The target is a putative bacterial pre-16S rRNA nuclease.

Target sequence: MRILGLDIGLRRTGVAFADSTDDILFSLETIQHKSEEELIEAIQNIVAEKSIEEVVLGLPLLLSGEEGSQAKIVVNIQEKLKNEGISCSVLDERYTTPKAGDMDKDAASACEILALWLQRK

Starting minibinder sequence: SNFAHIQLRFPEASGDPRADAEYLARAVRLIRELEDDPEVQAELDRILRQLIGALREAEATGDPEERRRIYERVLNESLADLERLREEVRRRQQ

Backbone model:
Amino acid sequence: MRILGLDIGLRRTGVAFADSTDDILFSLETIQHKSEEELIEAIQNIVAEKSIEEVVLGLPLLLSGEEGSQAKIVVNIQEKLKNEGISCSVLDERYTTPKAGDMDKDAASACEILALWLQRK
Amino acid sequence: SNFAHIQLRFPEASGDPRADAEYLARAVRLIRELEDDPEVQAELDRILRQLIGALREAEATGDPEERRRIYERVLNESLADLERLREEVRRRQQ
């Protein structure tokens, strides 16, 4: 199963790829975007090009559990992707523990989202 | 070609050179499959063949200490080869 993990930011989105059949996880090029429409188009292109079967979005809830402005953006993107026929899940980021290591921050964050989602399956 | 931006994430608890080398072989095979530049595909295929060949050599080695050194060597050499290819691809994209 080919899975895409996304850490959506305002101007940049970290991208991770996994193939659960081979137990493989690596980052892809960070998406640079100026609008939500550019981001959605870039995601659709990756999904088609890499035959992605599931998209996982990090959901940046407030510590209270409420949806702040960033979380509302993610939920809106999730709905738009679903309307395009793309299977799309969210991962609650309140309890994530990103590890940068030798990886840049966008790459590390996206990989952690995807790694945690795969562990909970 | 997206190869220049791919960053591998090894399993966090890994410290086993055999497991790491086998993981790298699976990762390189998949990265090659996703790559659309024939020259990069050919270099990834060469690296993959060297990695598989060394894994077979290690499997044929009876001495556990020598086997471990073979796994460590191929892992380090393959990572170095991948980094050199990454640098070359980045130069060509500029």

All structures and binding outcomes described here are computational predictions, and none has been measured.

What happens when the starting binder, the first template, has arginine 26 changed to phenylalanine and glutamate 33 to histidine?

Result: The candidate comes out far behind in the prediction. In the template's first helix, Arg26 hydrogen-bonds to the backbone of target Asp22 and rests against target Ile24, while Glu33 forms a salt bridge with target Arg2. The candidate cannot be placed reliably, perhaps because these polar links are disrupted.

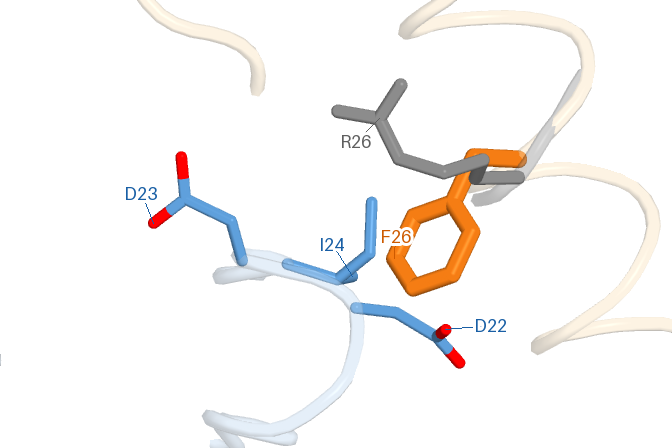
Arginine 26 to phenylalanine, overlaid on the template's pose near target Asp22, Asp23 and Ile24, with the old side chain gray, the new one orange and target residues blue. The close-ups each come from a single predicted structure, whose polar contacts are dashed; a bond that most other predictions lack is treated as absent in the text.

How does the binder respond to changing glutamate 22 to aspartate and valine 89 to glutamate?

Result: Predicted binding is about the same, and the template stays. These positions, in the first and third helices, make no lasting contact with the target before or after.

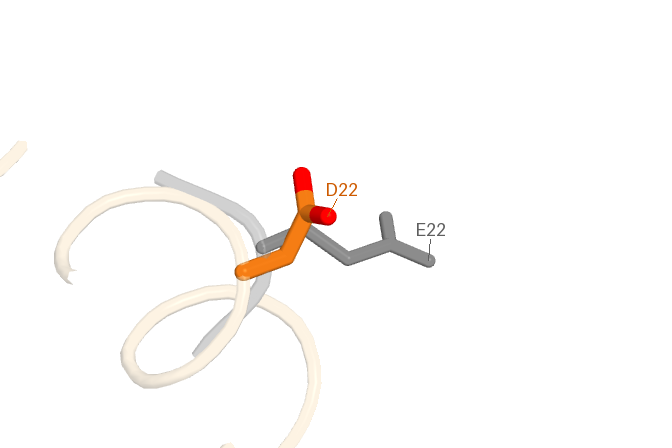
Glutamate 22 to aspartate, with no target residue near enough to show.

What follows from changing glutamate 12 to glutamine and alanine 27 to phenylalanine?

Result: The calculation disfavors the pair and finds no dependable binding arrangement. Glutamine lacks the charge with which loop residue Glu12 pairs with target Lys99, and phenylalanine may be too bulky where Ala27, in the first helix, meets target Ile24. Either could be responsible.

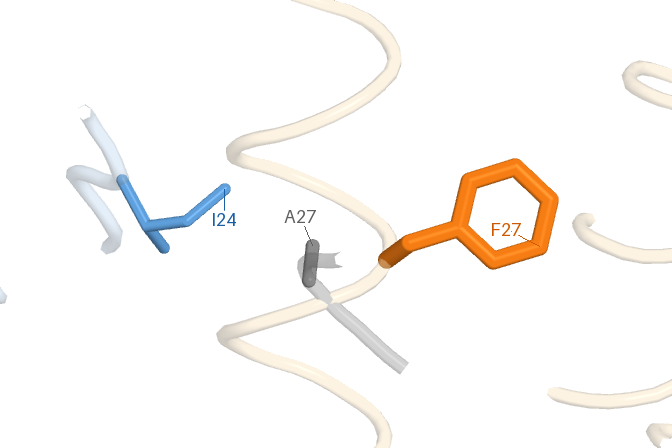
Alanine 27 to phenylalanine, overlaid on the template's pose beside target Ile24.

How does a candidate fare with glutamine 7 changed to asparagine, alanine 27 to isoleucine and glutamate 33 to alanine?

Result: It is expected to be a much weaker binder, and its placement is uncertain. The template's Gln7 pairs backbones with target Ser27, touches target Met103 and hydrogen-bonds to target Asp104. A shorter reach from this loop, crowding at target Ile24 and removal of the salt bridge to target Arg2 could all contribute.

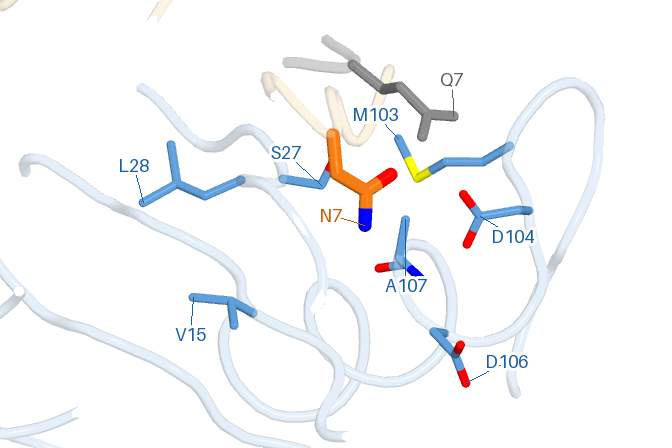
Glutamine 7 to asparagine, overlaid on the template's pose near target Ser27, Met103 and Asp104.

What does changing leucine 30 to lysine do?

Result: The modelled interface improves, and this candidate becomes the template. Leu30, in the first helix, lies against target Phe17, Asp19, Ile24 and Phe26. Lysine's long carbon chain preserves that packing, while its charged tip adds salt bridges to target Asp19 and Asp22. These apparently outweigh the nearby positive charge of target Arg2 and a lost backbone hydrogen bond between binder Arg9 and target Leu25.

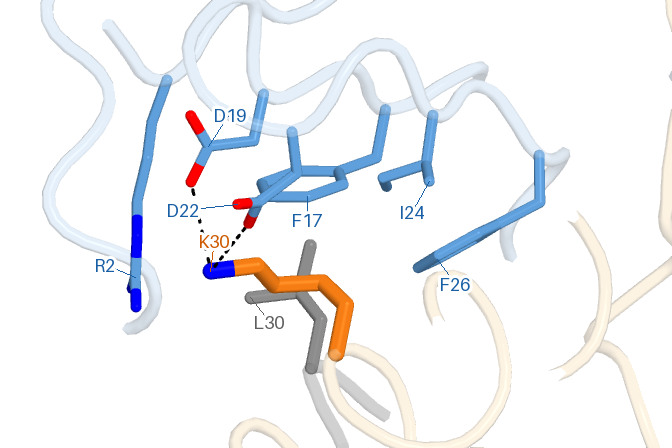
Leucine 30 to lysine among target Arg2, Phe17, Asp19, Asp22, Ile24 and Phe26.

What comes of changing alanine 27 to glycine and isoleucine 31 to methionine?

Result: The candidate comes out ahead in the prediction, and both substitutions carry forward. Local contacts hardly explain why: position 27 still only grazes target Ile24 and Phe26, and position 31 still leans on that phenylalanine. Elsewhere, binder Asn2 gains a hydrogen bond to target Lys50 and Arg9 regains its bond to target Leu25, while binder His5 and Gln7 lose contacts. The binder may be settling differently.

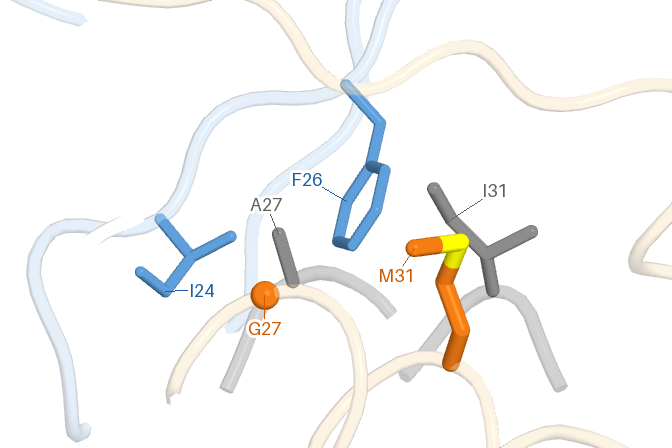
Alanine 27 to glycine and isoleucine 31 to methionine beside target Ile24 and Phe26.

What is the effect of changing asparagine 2 to aspartate, leucine 8 to valine and arginine 26 to histidine?

Result: Together they are expected to reduce affinity sharply. In the template, Asn2 hydrogen-bonds to target Lys50, Leu8 touches target Phe26, and Arg26 now forms a salt bridge with target Asp23. Without a trustworthy model of the new complex, the cause remains open.

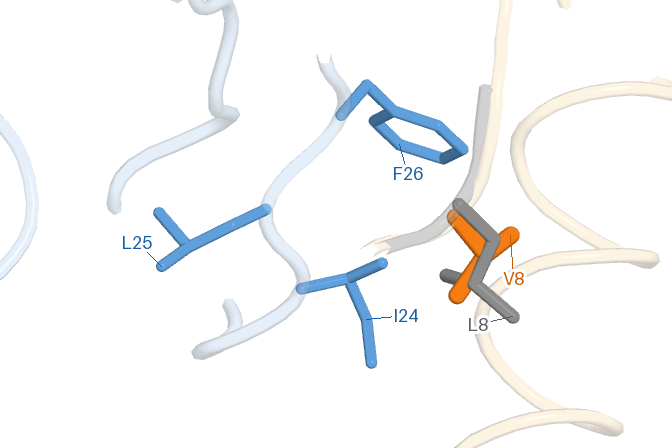
Leucine 8 to valine near target Ile24, Leu25 and Phe26.

Does changing lysine 30 to isoleucine and methionine 31 to alanine help or hurt?

Result: The modelled interface deteriorates. Ile30 contacts target Phe17, Ile24 and Phe26 but cannot form the salt bridges to target Asp19 and Asp22, and Ala31 scarcely reaches target Phe26. Lost charge pairing and thinner packing are both plausible causes.

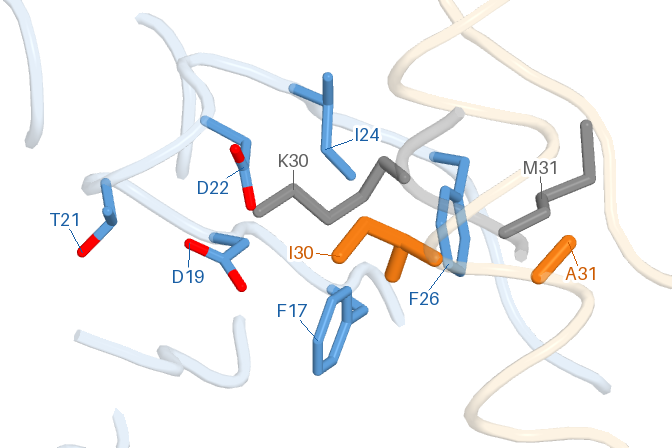
Lysine 30 to isoleucine and methionine 31 to alanine near target Phe17, Asp19, Asp22, Ile24 and Phe26.

What about phenylalanine 3 to leucine?

Result: The calculation has no clear preference, so the template is retained. Neither side chain at this loop position engages the target consistently.

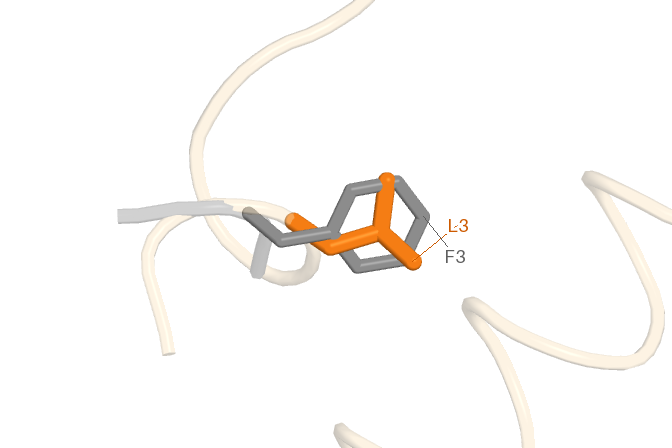
Phenylalanine 3 to leucine, with no target residue close enough to draw.

How does the prediction respond to changing arginine 9 to lysine and arginine 90 to glutamate?

Result: The candidate falls far behind. In the binder's loop, Lys9 keeps the backbone bond to target Leu25 and contact with target Cys111, but loses arginine's salt bridge to target Asp104 and its packing against target Phe26 and Ser27. Position 90, in the third helix, has no stable target contact, which suggests that the cost lies at position 9, where positive charge alone seems insufficient.

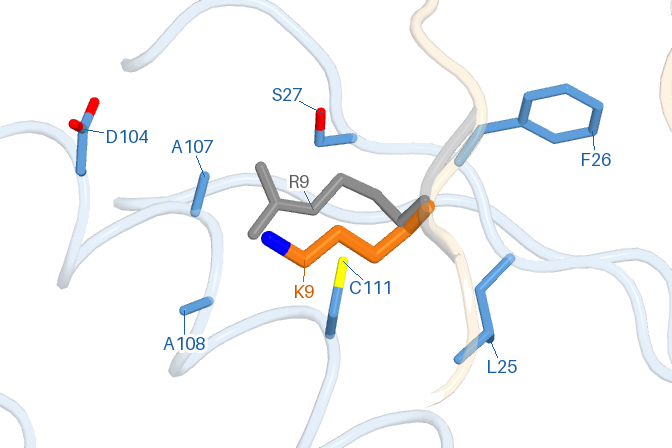
Arginine 9 to lysine among target Leu25, Phe26, Ser27, Asp104 and Cys111.

What happens on changing isoleucine 6 to alanine, arginine 26 to tyrosine and leucine 34 to arginine?

Result: This set is strongly disfavored by the calculation, which yields no convincing complex. The template's Ile6 covers target Phe26 and Leu28, Arg26 pairs with target Asp23, and Leu34 meets target Phe17. Shrinking one hydrophobic side chain, replacing another with a charge and removing a salt bridge may each do harm.

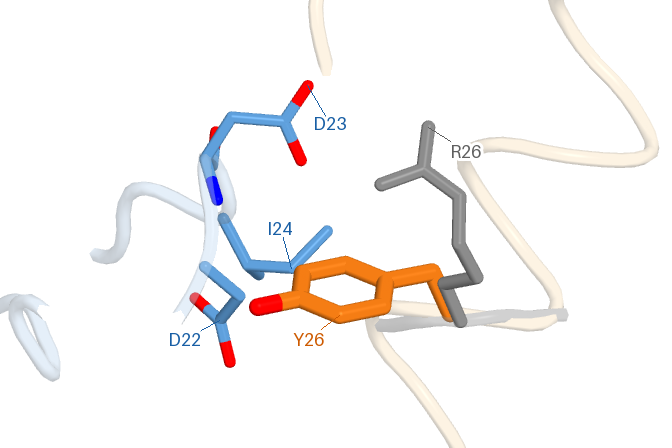
Arginine 26 to tyrosine, overlaid on the template's pose near target Asp22, Asp23 and Ile24.

What if the only substitution is lysine 30 to leucine?

Result: A weaker binder is expected. Leu30 sits against target Asp19, Ile24 and Phe26, but the salt bridges to target Asp19 and Asp22 disappear, as does the one between binder Arg26 and target Asp23. This isolated reversal supports the inference that lysine's charge suits this acidic stretch.

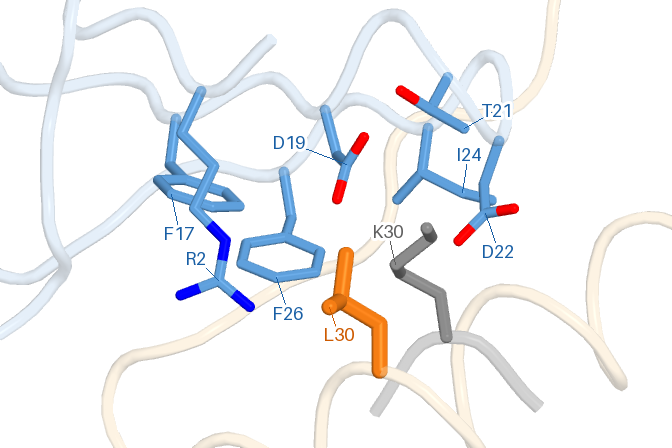
Lysine 30 to leucine beside target Asp19, Asp22, Ile24 and Phe26.

How does changing isoleucine 6 to leucine compare with the template?

Result: The two are about level in the prediction, and Ile6 stays. Leucine keeps the contacts with target Phe26 and Leu28 and also reaches target Phe17. Either hydrophobic shape appears adequate, and the extra contact brings no clear advantage.

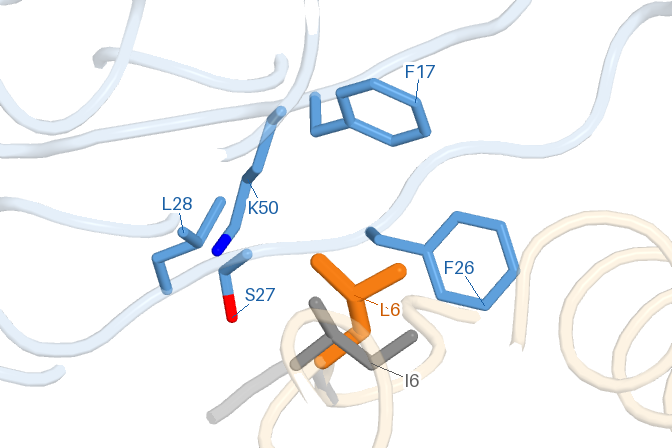
Isoleucine 6 to leucine near target Phe17, Phe26 and Leu28.

What follows from changing asparagine 2 to leucine, arginine 9 to tyrosine and glycine 27 to glutamate?

Result: Predicted affinity drops steeply, and no reliable arrangement emerges. Leucine's side chain cannot hydrogen-bond to target Lys50, tyrosine cannot form a salt bridge with target Asp104, and glutamate would bring bulk and charge beside target Ile24 and Phe26. Their separate effects cannot be told apart here.

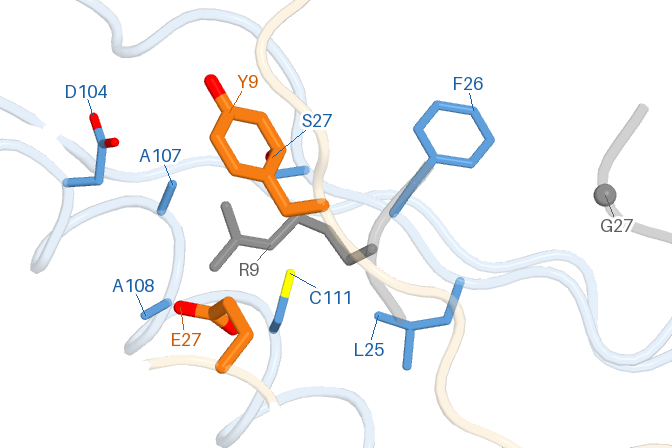
Arginine 9 to tyrosine and glycine 27 to glutamate, with target Leu25, Phe26, Asp104 and Cys111.

How does a candidate fare with arginine 9 changed to alanine and arginine 26 to glutamate?

Result: It comes out behind in the prediction. Ala9 retains the backbone bond to target Leu25 and touches target Met103, and Glu26 still rests on target Ile24. However, the salt bridges to target Asp104 and Asp23 are gone, along with much of the packing at position 9, which probably explains the decline.

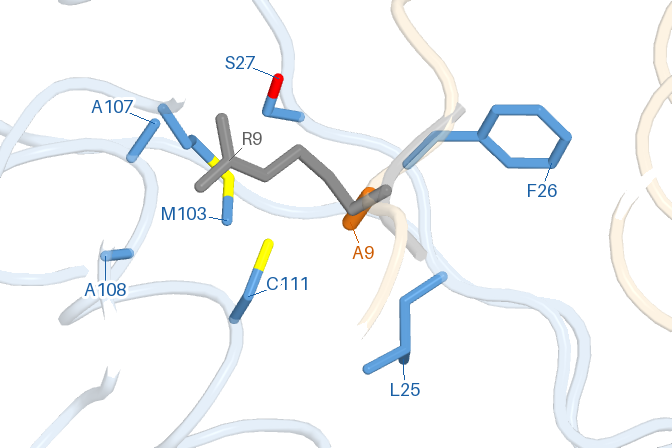
Arginine 9 to alanine near target Leu25, Phe26, Met103 and Cys111.

What does changing lysine 30 to glutamate do?

Result: The modelled interface deteriorates greatly. Glu30 gains a salt bridge to target Arg2 and lies against target Phe17, Ile24 and Phe26, but puts negative charge beside target Asp19 and Asp22. Those aspartates seem to set the preference at position 30: positive over neutral, and neutral over negative.

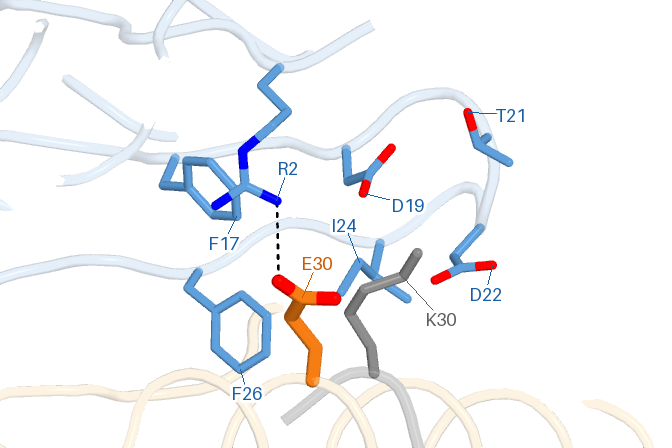
Lysine 30 to glutamate among target Arg2, Phe17, Asp19, Asp22, Ile24 and Phe26.

What if arginine 9 to leucine accompanies lysine 30 to glutamate?

Result: The calculation heavily disfavors the combination and cannot position the binder with confidence. Neither replacement can keep the template's salt bridges, from Arg9 to target Asp104 and from Lys30 to target Asp19 and Asp22. Because Glu30 is so costly alone, little can be concluded about Leu9.

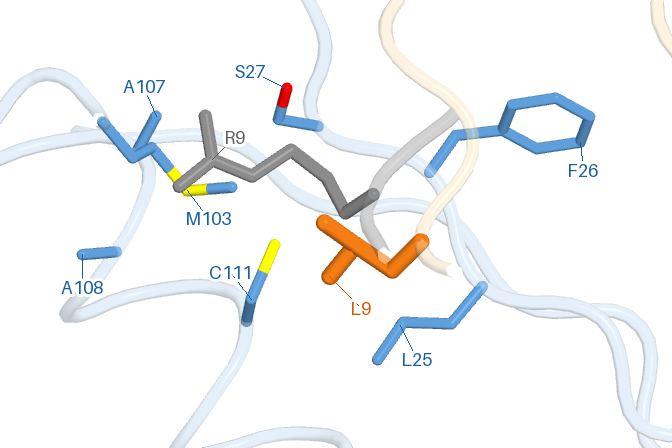
Arginine 9 to leucine near target Leu25, Phe26, Met103 and Cys111.

What comes of changing asparagine 2 to glutamate, arginine 9 to tyrosine and glutamate 12 to alanine?

Result: These loop substitutions are expected to enhance affinity, and all enter the template. Glu2 turns a hydrogen bond with target Lys50 into a salt bridge. Tyr9 gives up the bridge to target Asp104 but keeps its backbone bond, nestles among target Leu25, Met103, Ala108 and Cys111, and hydrogen-bonds to target Glu112. Ala12 only brushes target Lys99, replacing a glutamate with no persistent contact. No single substitution can be credited, but the earlier Tyr9 candidate probably suffered from its companions, Leu2 or Glu27.

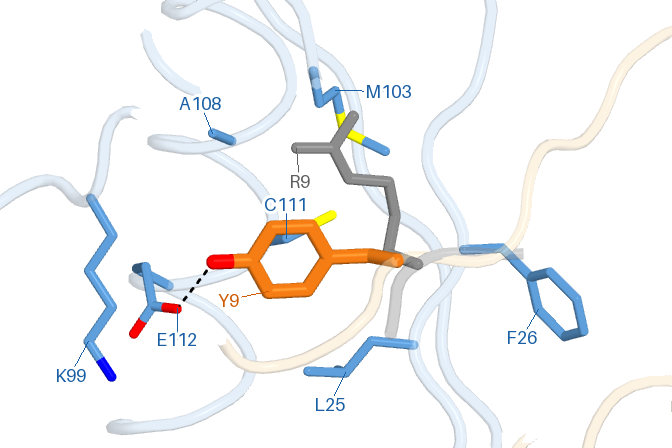
Arginine 9 to tyrosine among target Leu25, Met103, Ala108, Cys111 and Glu112.

What is the effect of changing glutamate 39 to alanine, glutamine 50 to arginine and asparagine 76 to arginine?

Result: Expected affinity is essentially unchanged, so the template stands. These positions in the second and third helices have no sustained target contact in either version.

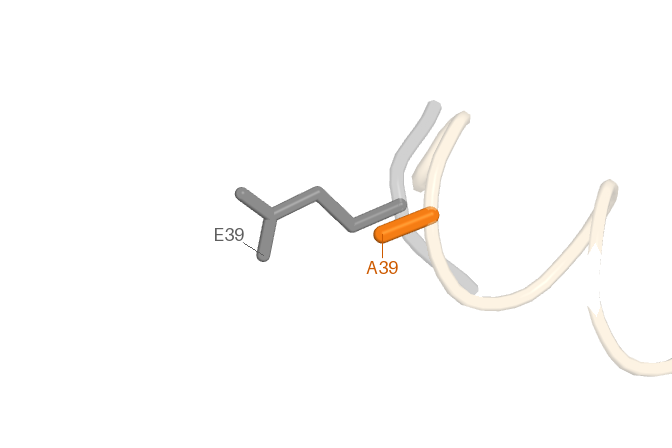
Glutamate 39 to alanine, with no target residue within drawing range.

The best design overall carries Glu2, Tyr9, Ala12, Gly27, Lys30 and Met31. Its interface is confidently modelled, and it comes out far ahead of the starting binder in the prediction.

Final sequence: SEFAHIQLYFPAASGDPRADAEYLARGVRKMRELEDDPEVQAELDRILRQLIGALREAEATGDPEERRRIYERVLNESLADLERLREEVRRRQQ

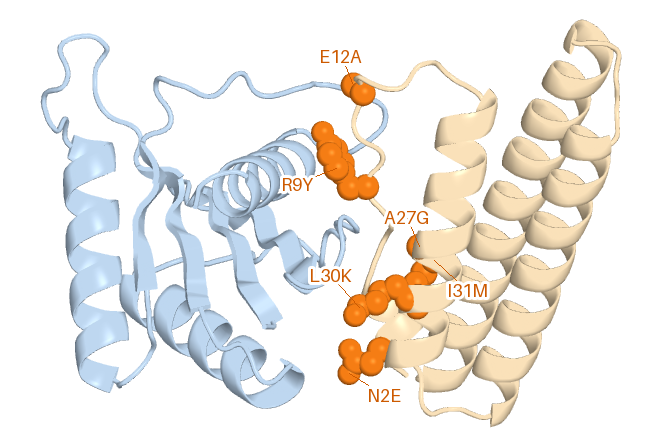
The whole final complex, with the target pale blue, the binder pale orange and side chains that differ from the start as orange spheres.

The predictions favor a binder that holds the target's Asp19 to Leu28 stretch with a loop and a helix. In the loop, Gln7 and Tyr9 pair backbones with target Ser27 and Leu25, while hydrophobic residues at 6 and 8 cover target Phe26. The preferred combination has an acid at position 2 for target Lys50 and a tyrosine at 9, whose ring and hydroxyl reach the target helix bearing Cys111 and Glu112.

In the binder's first helix, the clearest preference is lysine at 30, which offers both packing and positive charge for target Asp19 and Asp22. Arg26 pairs with target Asp23, aromatic Tyr23 rests on target Ile24, Met31 covers target Phe26, and position 27 stays small.

The predictions argue against leucine and especially glutamate at 30. They also disfavor candidates that enlarge position 27, replace Arg26 or trim the side chains around target Phe26, though that evidence comes only from combined substitutions. Changes confined to positions away from the interface make little predicted difference.